Side-chain replacements in a minibinder against RidA

The target is the enamine deaminase RidA from Emticicia.

Target sequence: MITVQVSGSLQPAGHYAHAVVSNGLVFTSGILPIKIKTSEKLPVESGIEEQAAVVFDNLKQILAEAGSDATKVVKTTVYITDGNHWGVVNQLYATFFGNHKPARSIIPVKELHFGYQIELEAVAEL

Starting binder sequence: SEEAKAKSRQAIRAFYRTVIDNLTKMTQEDIEEGLRNNPKLSADIQQALINGVKAAGASARADGDDDIDILVKLADAFRDVRRQFGLQ

The two are predicted to dock like this:
Amino acid sequence: MITVQVSGSLQPAGHYAHAVVSNGLVFTSGILPIKIKTSEKLPVESGIEEQAAVVFDNLKQILAEAGSDATKVVKTTVYITDGNHWGVVNQLYATFFGNHKPARSIIPVKELHFGYQIELEAVAEL
Amino acid sequence: SEEAKAKSRQAIRAFYRTVIDNLTKMTQEDIEEGLRNNPKLSADIQQALINGVKAAGASARADGDDDIDILVKLADAFRDVRRQFGLQ
């Protein structure tokens, strides 16, 4: 089992890794709109579009650090705090994955940490 | 006015959404032209956004960015313009 931290980033503030690699699979932690290299918290008022862009950019960096990439993602779980955000999240998701279609759940939740509107976790192959 | 600020804020957000929806089909010049021709934005906001797009594009080329990296740089640039004009 290998723990993954994006090169040049600060240690996560809580008790978790960016991802864990086990049995040829990458399991990411929940990814928030906090820029993974700098720990810069995106302002919540920036809106779902900017938050989602940061979340997908973080996912890209975590996958690359683990030795994987977006084409190898098998499962995603996307948590949103407003069901009306489904459309924009779906569009940015499709832009990120292109022709690749992971198994996906988009789950409305009441609240996310720091008041963010999106969080994502993924499982990928190496 | 607060109403004019709200309209400008929404216009910038809507334009960023258009870029998200069409990034694979748009050049940097397409984005700049879309801003230049946006009737919901004042000329000074248009120019500030265009300057931000130019800087983000130059940075993206220097870093070898892909589409998602470019979107993050554009978001940062547009957020800086919103701050500059009191549109937060």

All structures and binding effects described here are computed predictions, not measurements.

The first round makes A75L in helix 4 of the binder, where alanine rests against the target's E50. For this binder, the replacement is predicted to hinder binding, so the starting design remains the reference, the best design so far. Leucine still touches E50, but the binder's R79 leaves the target's E50 and P43 and pairs with its E40, which suggests that added bulk displaces the arginine.

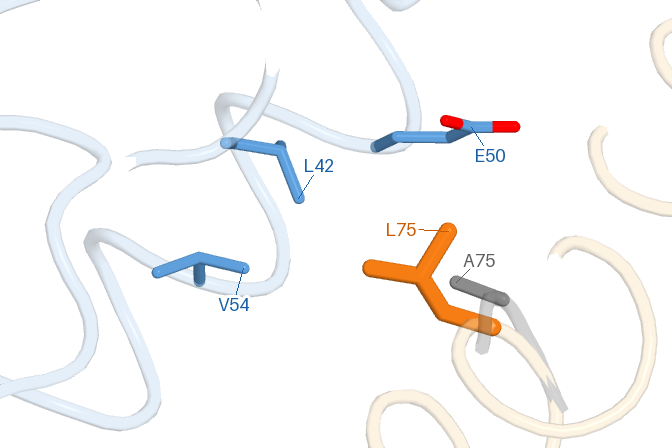
A75L beside target L42, E50 and V54, with the old side chain gray, the new one orange and target residues blue. Each close-up shows one of several predicted models, with close polar atoms joined by dashes; a bond that most other predictions lack is treated as absent in the text.

D76T replaces the next residue of helix 4, an aspartate that forms a salt bridge with the target's K35. Owing to this change, the modelled complex weakens greatly. No reliable pose emerges, so the cause is uncertain, although a neutral threonine could not keep the charge pair.

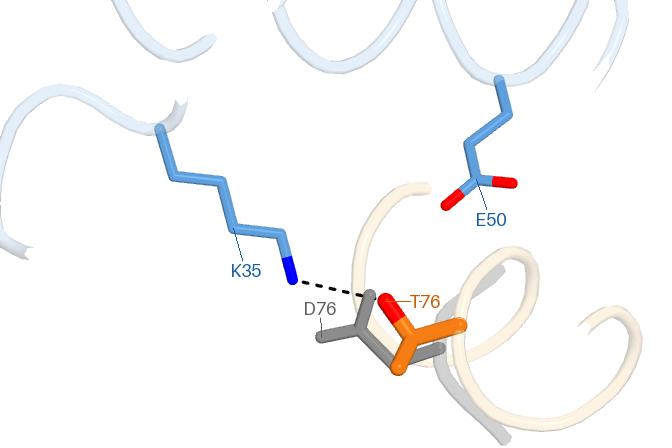
D76T beside target K35 and E50.

D76E lengthens the same partner of target K35 by one methylene while keeping its charge. Against the target, this variant is predicted to perform worse than the reference. Its placement is again uncertain, but the two results together suggest that both the charge and the length of aspartate matter.

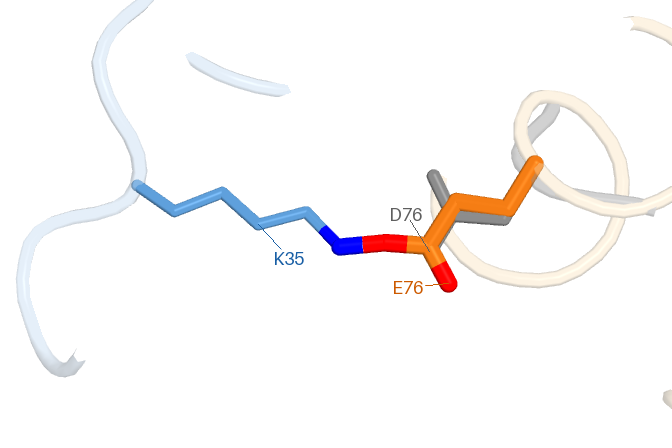
D76E with target K35.

In helix 1, Y16H replaces a tyrosine lying against the target's E49 and E50. It is likely a setback for predicted binding. Histidine only grazes these glutamates, while binder R79 gains a salt bridge to target E40. The smaller ring probably covers too little of the surface.

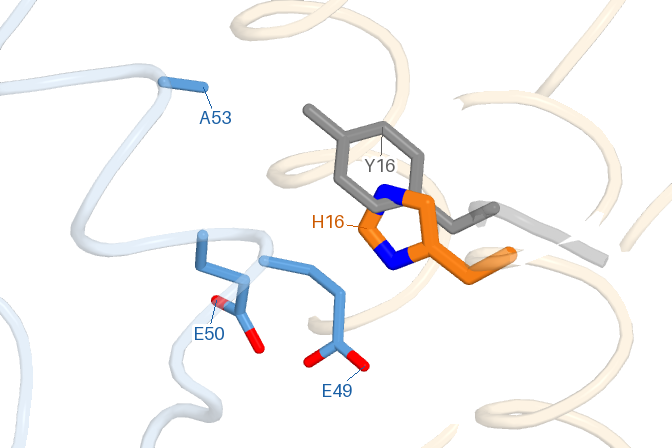
Y16H near target E49, E50 and A53.

A75N puts an amide in place of the alanine that touches target E50. The computed verdict is a loss. Asparagine contacts E50 and hydrogen bonds to its backbone, yet binder R79 again trades its salt bridge with E50 for one with target E40. As with leucine, a larger side chain seems to disturb a more valuable neighbouring contact.

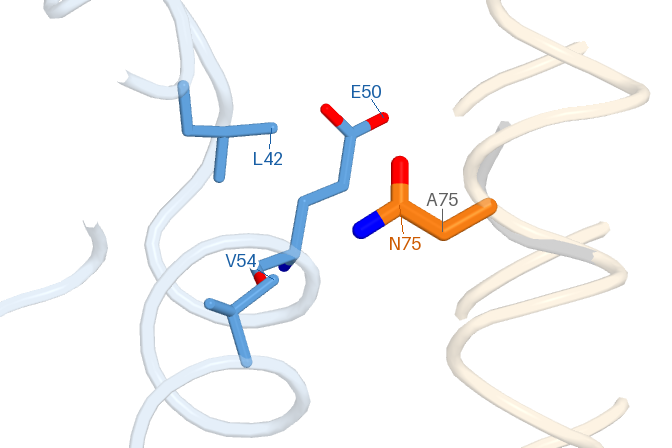
A75N beside target L42, E50 and V54.

D21M replaces a helix 1 aspartate that scarcely reaches the target's Q91. Its predicted effect on binding is favorable, and it is carried forward in a new reference. Methionine settles against Q91. A long, flexible, nonpolar chain can probably cover the glutamine without the cost of stripping water from a carboxylate.

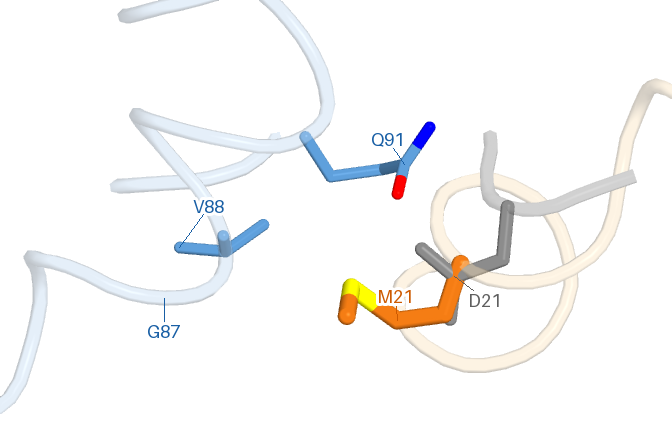
D21M near target G87, V88 and Q91.

R79K alters the helix 4 arginine that pairs with target E50, leans on P43 and lies near the like-charged K35. For this binder, lysine is expected to hinder binding. It remains near K35 but pairs with target E40, leaving E50 and P43. The longer reach and broad guanidinium group of arginine may be needed to hold E50.

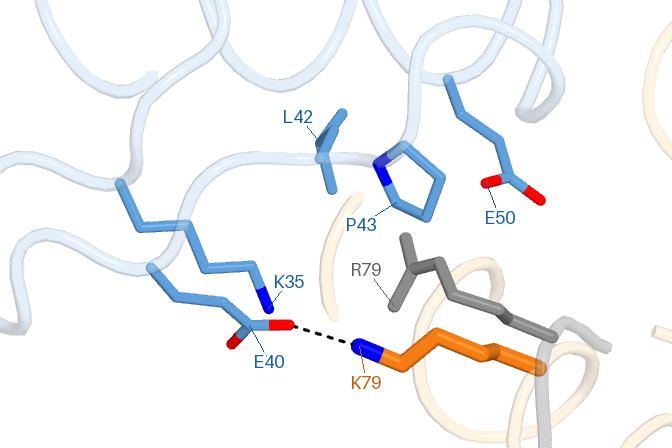
R79K among target K35, E40, L42, P43 and E50.

I20Q replaces a helix 1 isoleucine nestled among the target's E49, V88, Q91 and L92. Owing to this replacement, the complex is predicted to weaken. Glutamine keeps E49 and L92 and hydrogen bonds to the E49 backbone, but loses V88 and Q91, and binder R17 loses its salt bridge to E49. The hydrogen bond and some added packing by binder D66 and I68 apparently do not repay these losses.

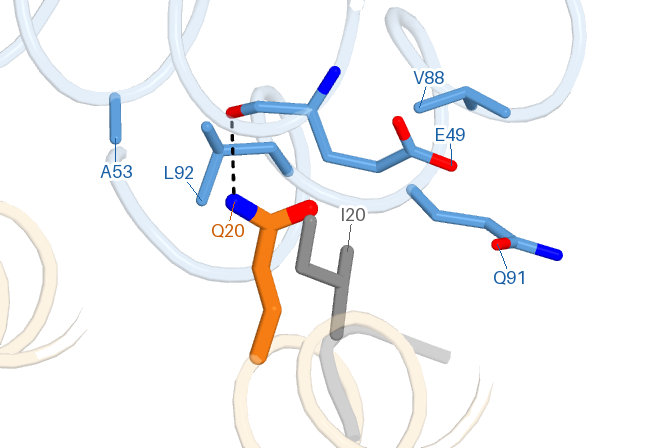
I20Q among target E49, A53, V88, Q91 and L92.

M21H exchanges the methionine lying on target Q91 for a polar ring. Against the target, the variant performs worse than the reference in the prediction. Histidine hardly meets Q91, and binder I20 slips from target V88, although binder I68 gains some packing. Like aspartate, histidine seems less able than methionine to mould itself to this surface.

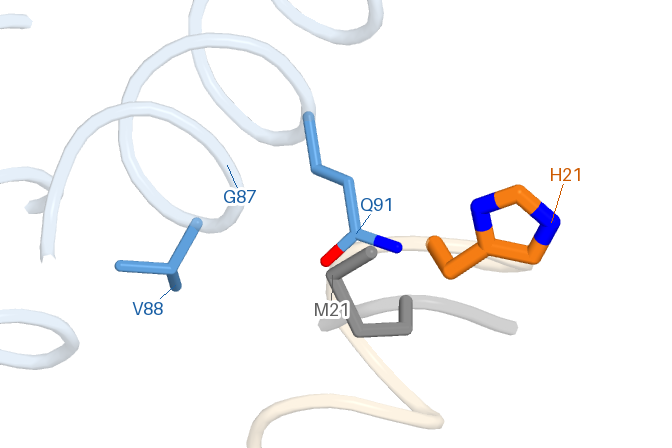
M21H near target G87, V88 and Q91.

I68T changes a helix 4 isoleucine that sits against the target's F56, D57 and F96. By the calculation, it is likely a setback. Threonine hydrogen bonds to target D57 and K60 and still touches F96, but no longer reaches F56. Nonpolar bulk beside the aromatic rings appears to be worth more than polar bonds at their edge.

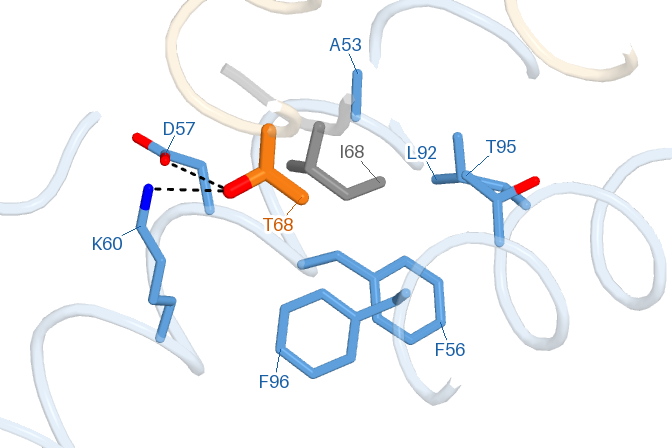
I68T with target F56, D57, K60, F96 and nearby residues.

One turn along helix 4, V72L replaces a valine in contact with the target's A53 and D57. The predicted verdict is a loss. Leucine keeps D57 but moves from A53 to target V54, and binder R13, I20 and R79 each lose some packing. Its shape may fit poorly enough to shift the binder on the target.

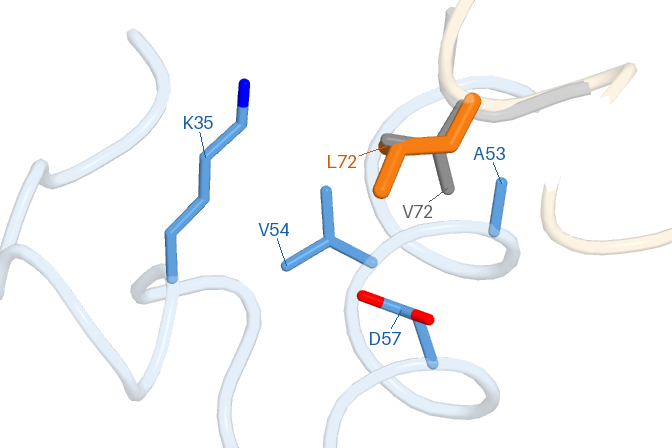
V72L near target K35, A53, V54 and D57.

I68V removes one carbon from the isoleucine that meets target F56, D57 and F96. Its computed effect on binding is strongly unfavorable. Valine keeps the same partners, so the local contacts do not explain the size of the loss. Farther away, binder R13 loses packing against target E49 and binder I20 against target Q91, but both changes also accompany milder losses.

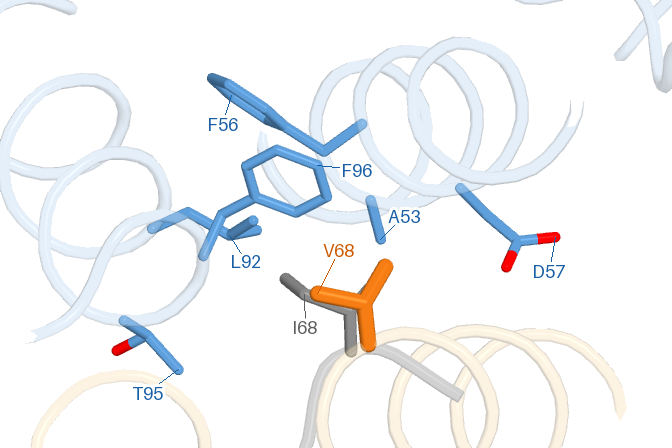
I68V with target F56, D57, F96 and nearby residues.

R13L replaces a helix 1 arginine that lies along the target's E49 and forms a salt bridge with it. For this binder, the change is predicted to hinder binding severely. Leucine loses E49 and only brushes target S46 and E50. A shorter, uncharged side chain presumably has little to offer this acidic patch.

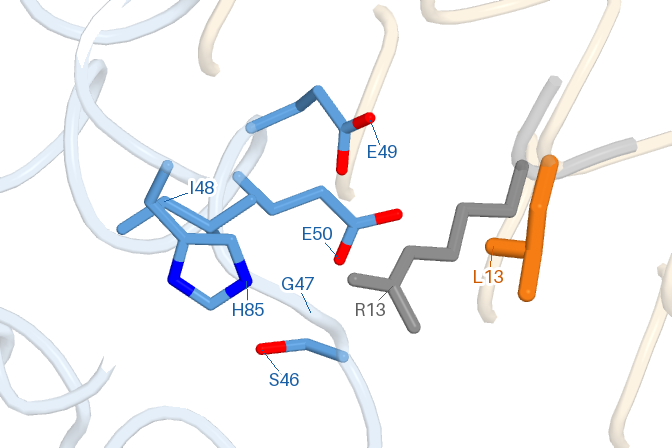
R13L near target S46, G47, I48, E49, E50 and H85.

R13E reverses the charge of that same partner of target E49. With this replacement, the modelled complex weakens sharply. Glutamate finds no lasting contact with the target and may be repelled by E49. Since leucine also fares badly, loss of the arginine's salt bridge is the simplest shared explanation.

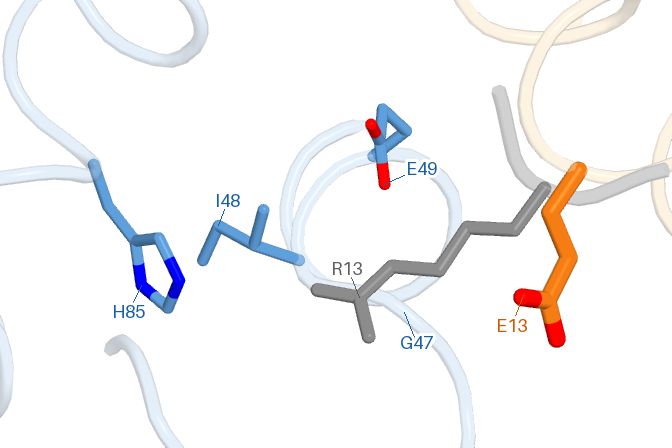
R13E near target G47, I48, E49 and H85.

V72F puts an aromatic ring in place of the valine touching target A53 and D57. Against the target, this variant is predicted to perform better than the reference, and D21M+V72F becomes the new reference. Phenylalanine keeps A53 and D57 and extends to target F56 and F96. Unlike leucine, it reaches the aromatic patch without leaving A53, so shape probably matters more than size alone.

The surrounding contacts adjust as well. Binder R13, Y16 and M21 gain target G47, A53 and V88, respectively, while binder Y16 leaves target E50, binder I68 leaves target F56, and the salt bridge from binder D66 to target K60 opens.

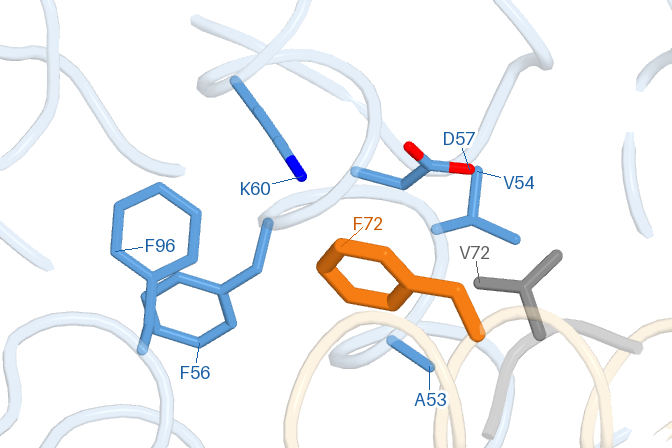
V72F among target A53, V54, F56, D57, K60 and F96.

I20V shortens the isoleucine that spans the target's E49, V88, Q91 and L92. It is likely a large setback for predicted binding. Valine holds only Q91 and L92, and binder Y16 loses target A53. Taken with the glutamine result, this suggests that the site needs both the nonpolar character and the full volume of isoleucine.

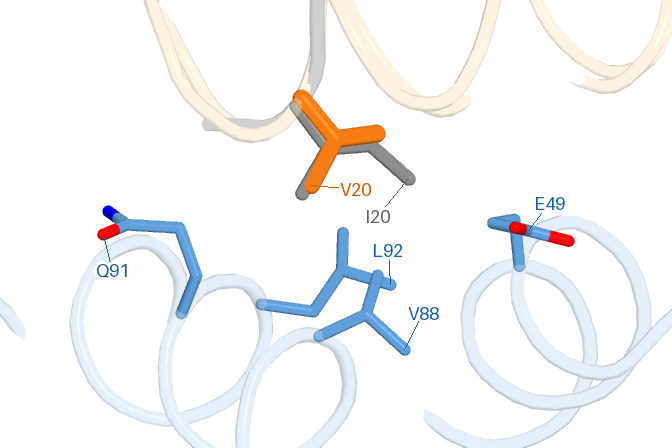
I20V among target E49, V88, Q91 and L92.

R17H replaces a helix 1 arginine that rests on target E49 and V88 and makes a salt bridge with the former. The computed verdict is neutral, and the reference keeps arginine. Histidine touches the same residues and hydrogen bonds to E49, while binder R79 loses a salt bridge to target E40. A hydrogen bond can apparently stand in for the charge pair at position 17 when the packing survives.

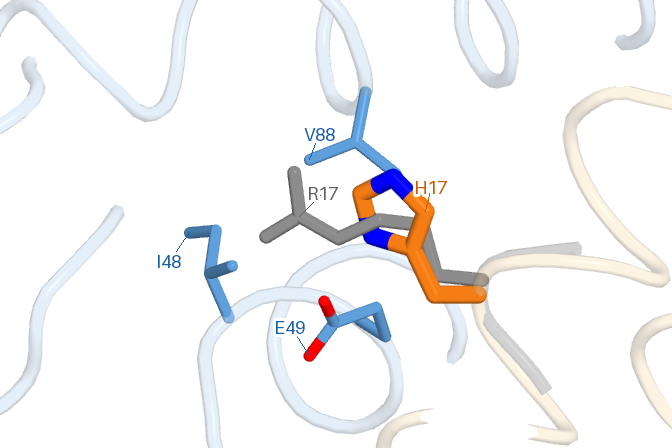
R17H beside target I48, E49 and V88.

R17N puts a small amide in place of the same arginine over target E49 and V88. Its predicted effect on binding is highly unfavorable. Asparagine touches E49 without a polar bond to it, and both it and binder M21 lose V88. The contrast with histidine points to the V88 contact, the bond to E49, or both.

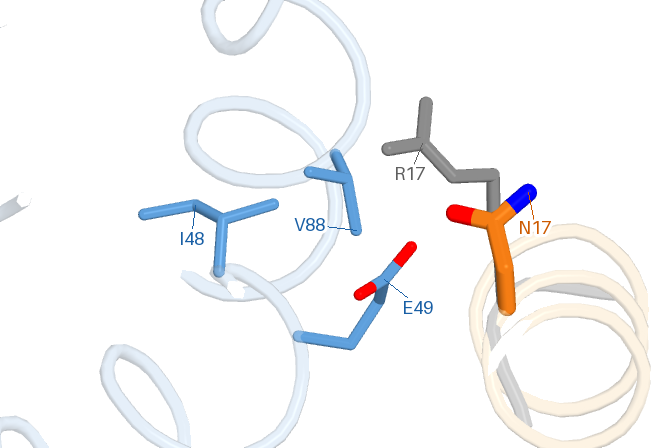
R17N beside target I48, E49 and V88.

A75G removes the methyl group of an alanine that, in the current reference, only skims target E50 and A53. For this binder, the replacement is predicted to be binding-neutral, and alanine stays. Glycine retains a faint contact with E50. The methyl probably contributes little, consistent with a position whose main role is to leave room.

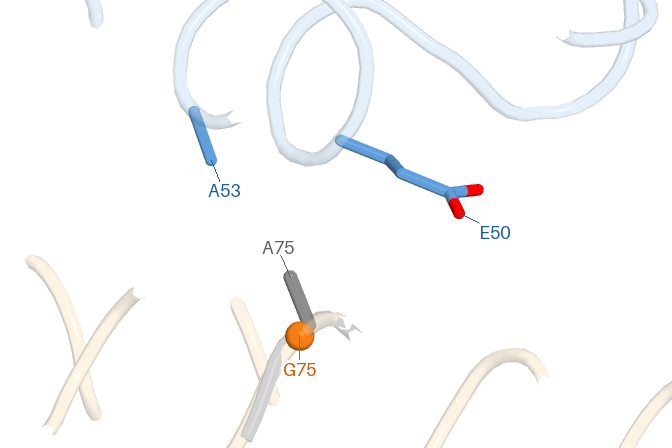
A75G beside target E50 and A53.

The best design overall is D21M+V72F, which is predicted to bind far better than the starting design.

Its sequence is: SEEAKAKSRQAIRAFYRTVIMNLTKMTQEDIEEGLRNNPKLSADIQQALINGVKAAGASARADGDDDIDILFKLADAFRDVRRQFGLQ

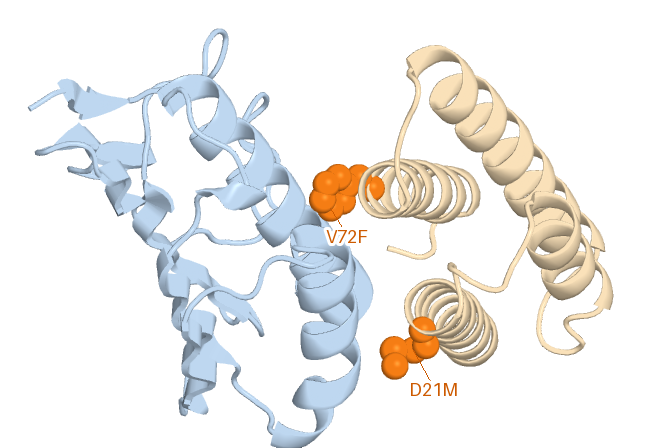
The whole final complex, with the target pale blue, the binder pale orange and the side chains of D21M+V72F as orange spheres.

The predictions favor a binder that covers the target's helical surface with closely fitted, largely nonpolar side chains from helices 1 and 4. Isoleucine suits binder position 20, against target V88, Q91 and L92, and methionine suits position 21, over V88 and Q91. Tyrosine at 16 covers target E49 and A53, isoleucine at 68 meets target T95 and F96, and phenylalanine at 72 spans target A53, F56, D57 and F96.

Around this core they favor complementary charges: binder R13 and R17 facing target E49, binder R79 reaching target E50, and binder D76 facing target K35. Histidine is tolerated at 17, where it keeps both packing and a polar bond. The final model also pairs binder D69, R82 and R83 with target K60, E50 and E40, respectively, though no round tests these positions.

The predictions disfavor smaller or polar residues at binder positions 20 and 68, histidine at 16 or 21, asparagine at 17, leucine at 72, and loss of the arginine at 13. Even replacements that conserve charge fare poorly at 76 and 79, and position 75 is best kept as small as alanine or glycine. In these models, a new hydrogen bond does not make up for the packing or the salt bridge lost along with it at positions 20, 68 and 75.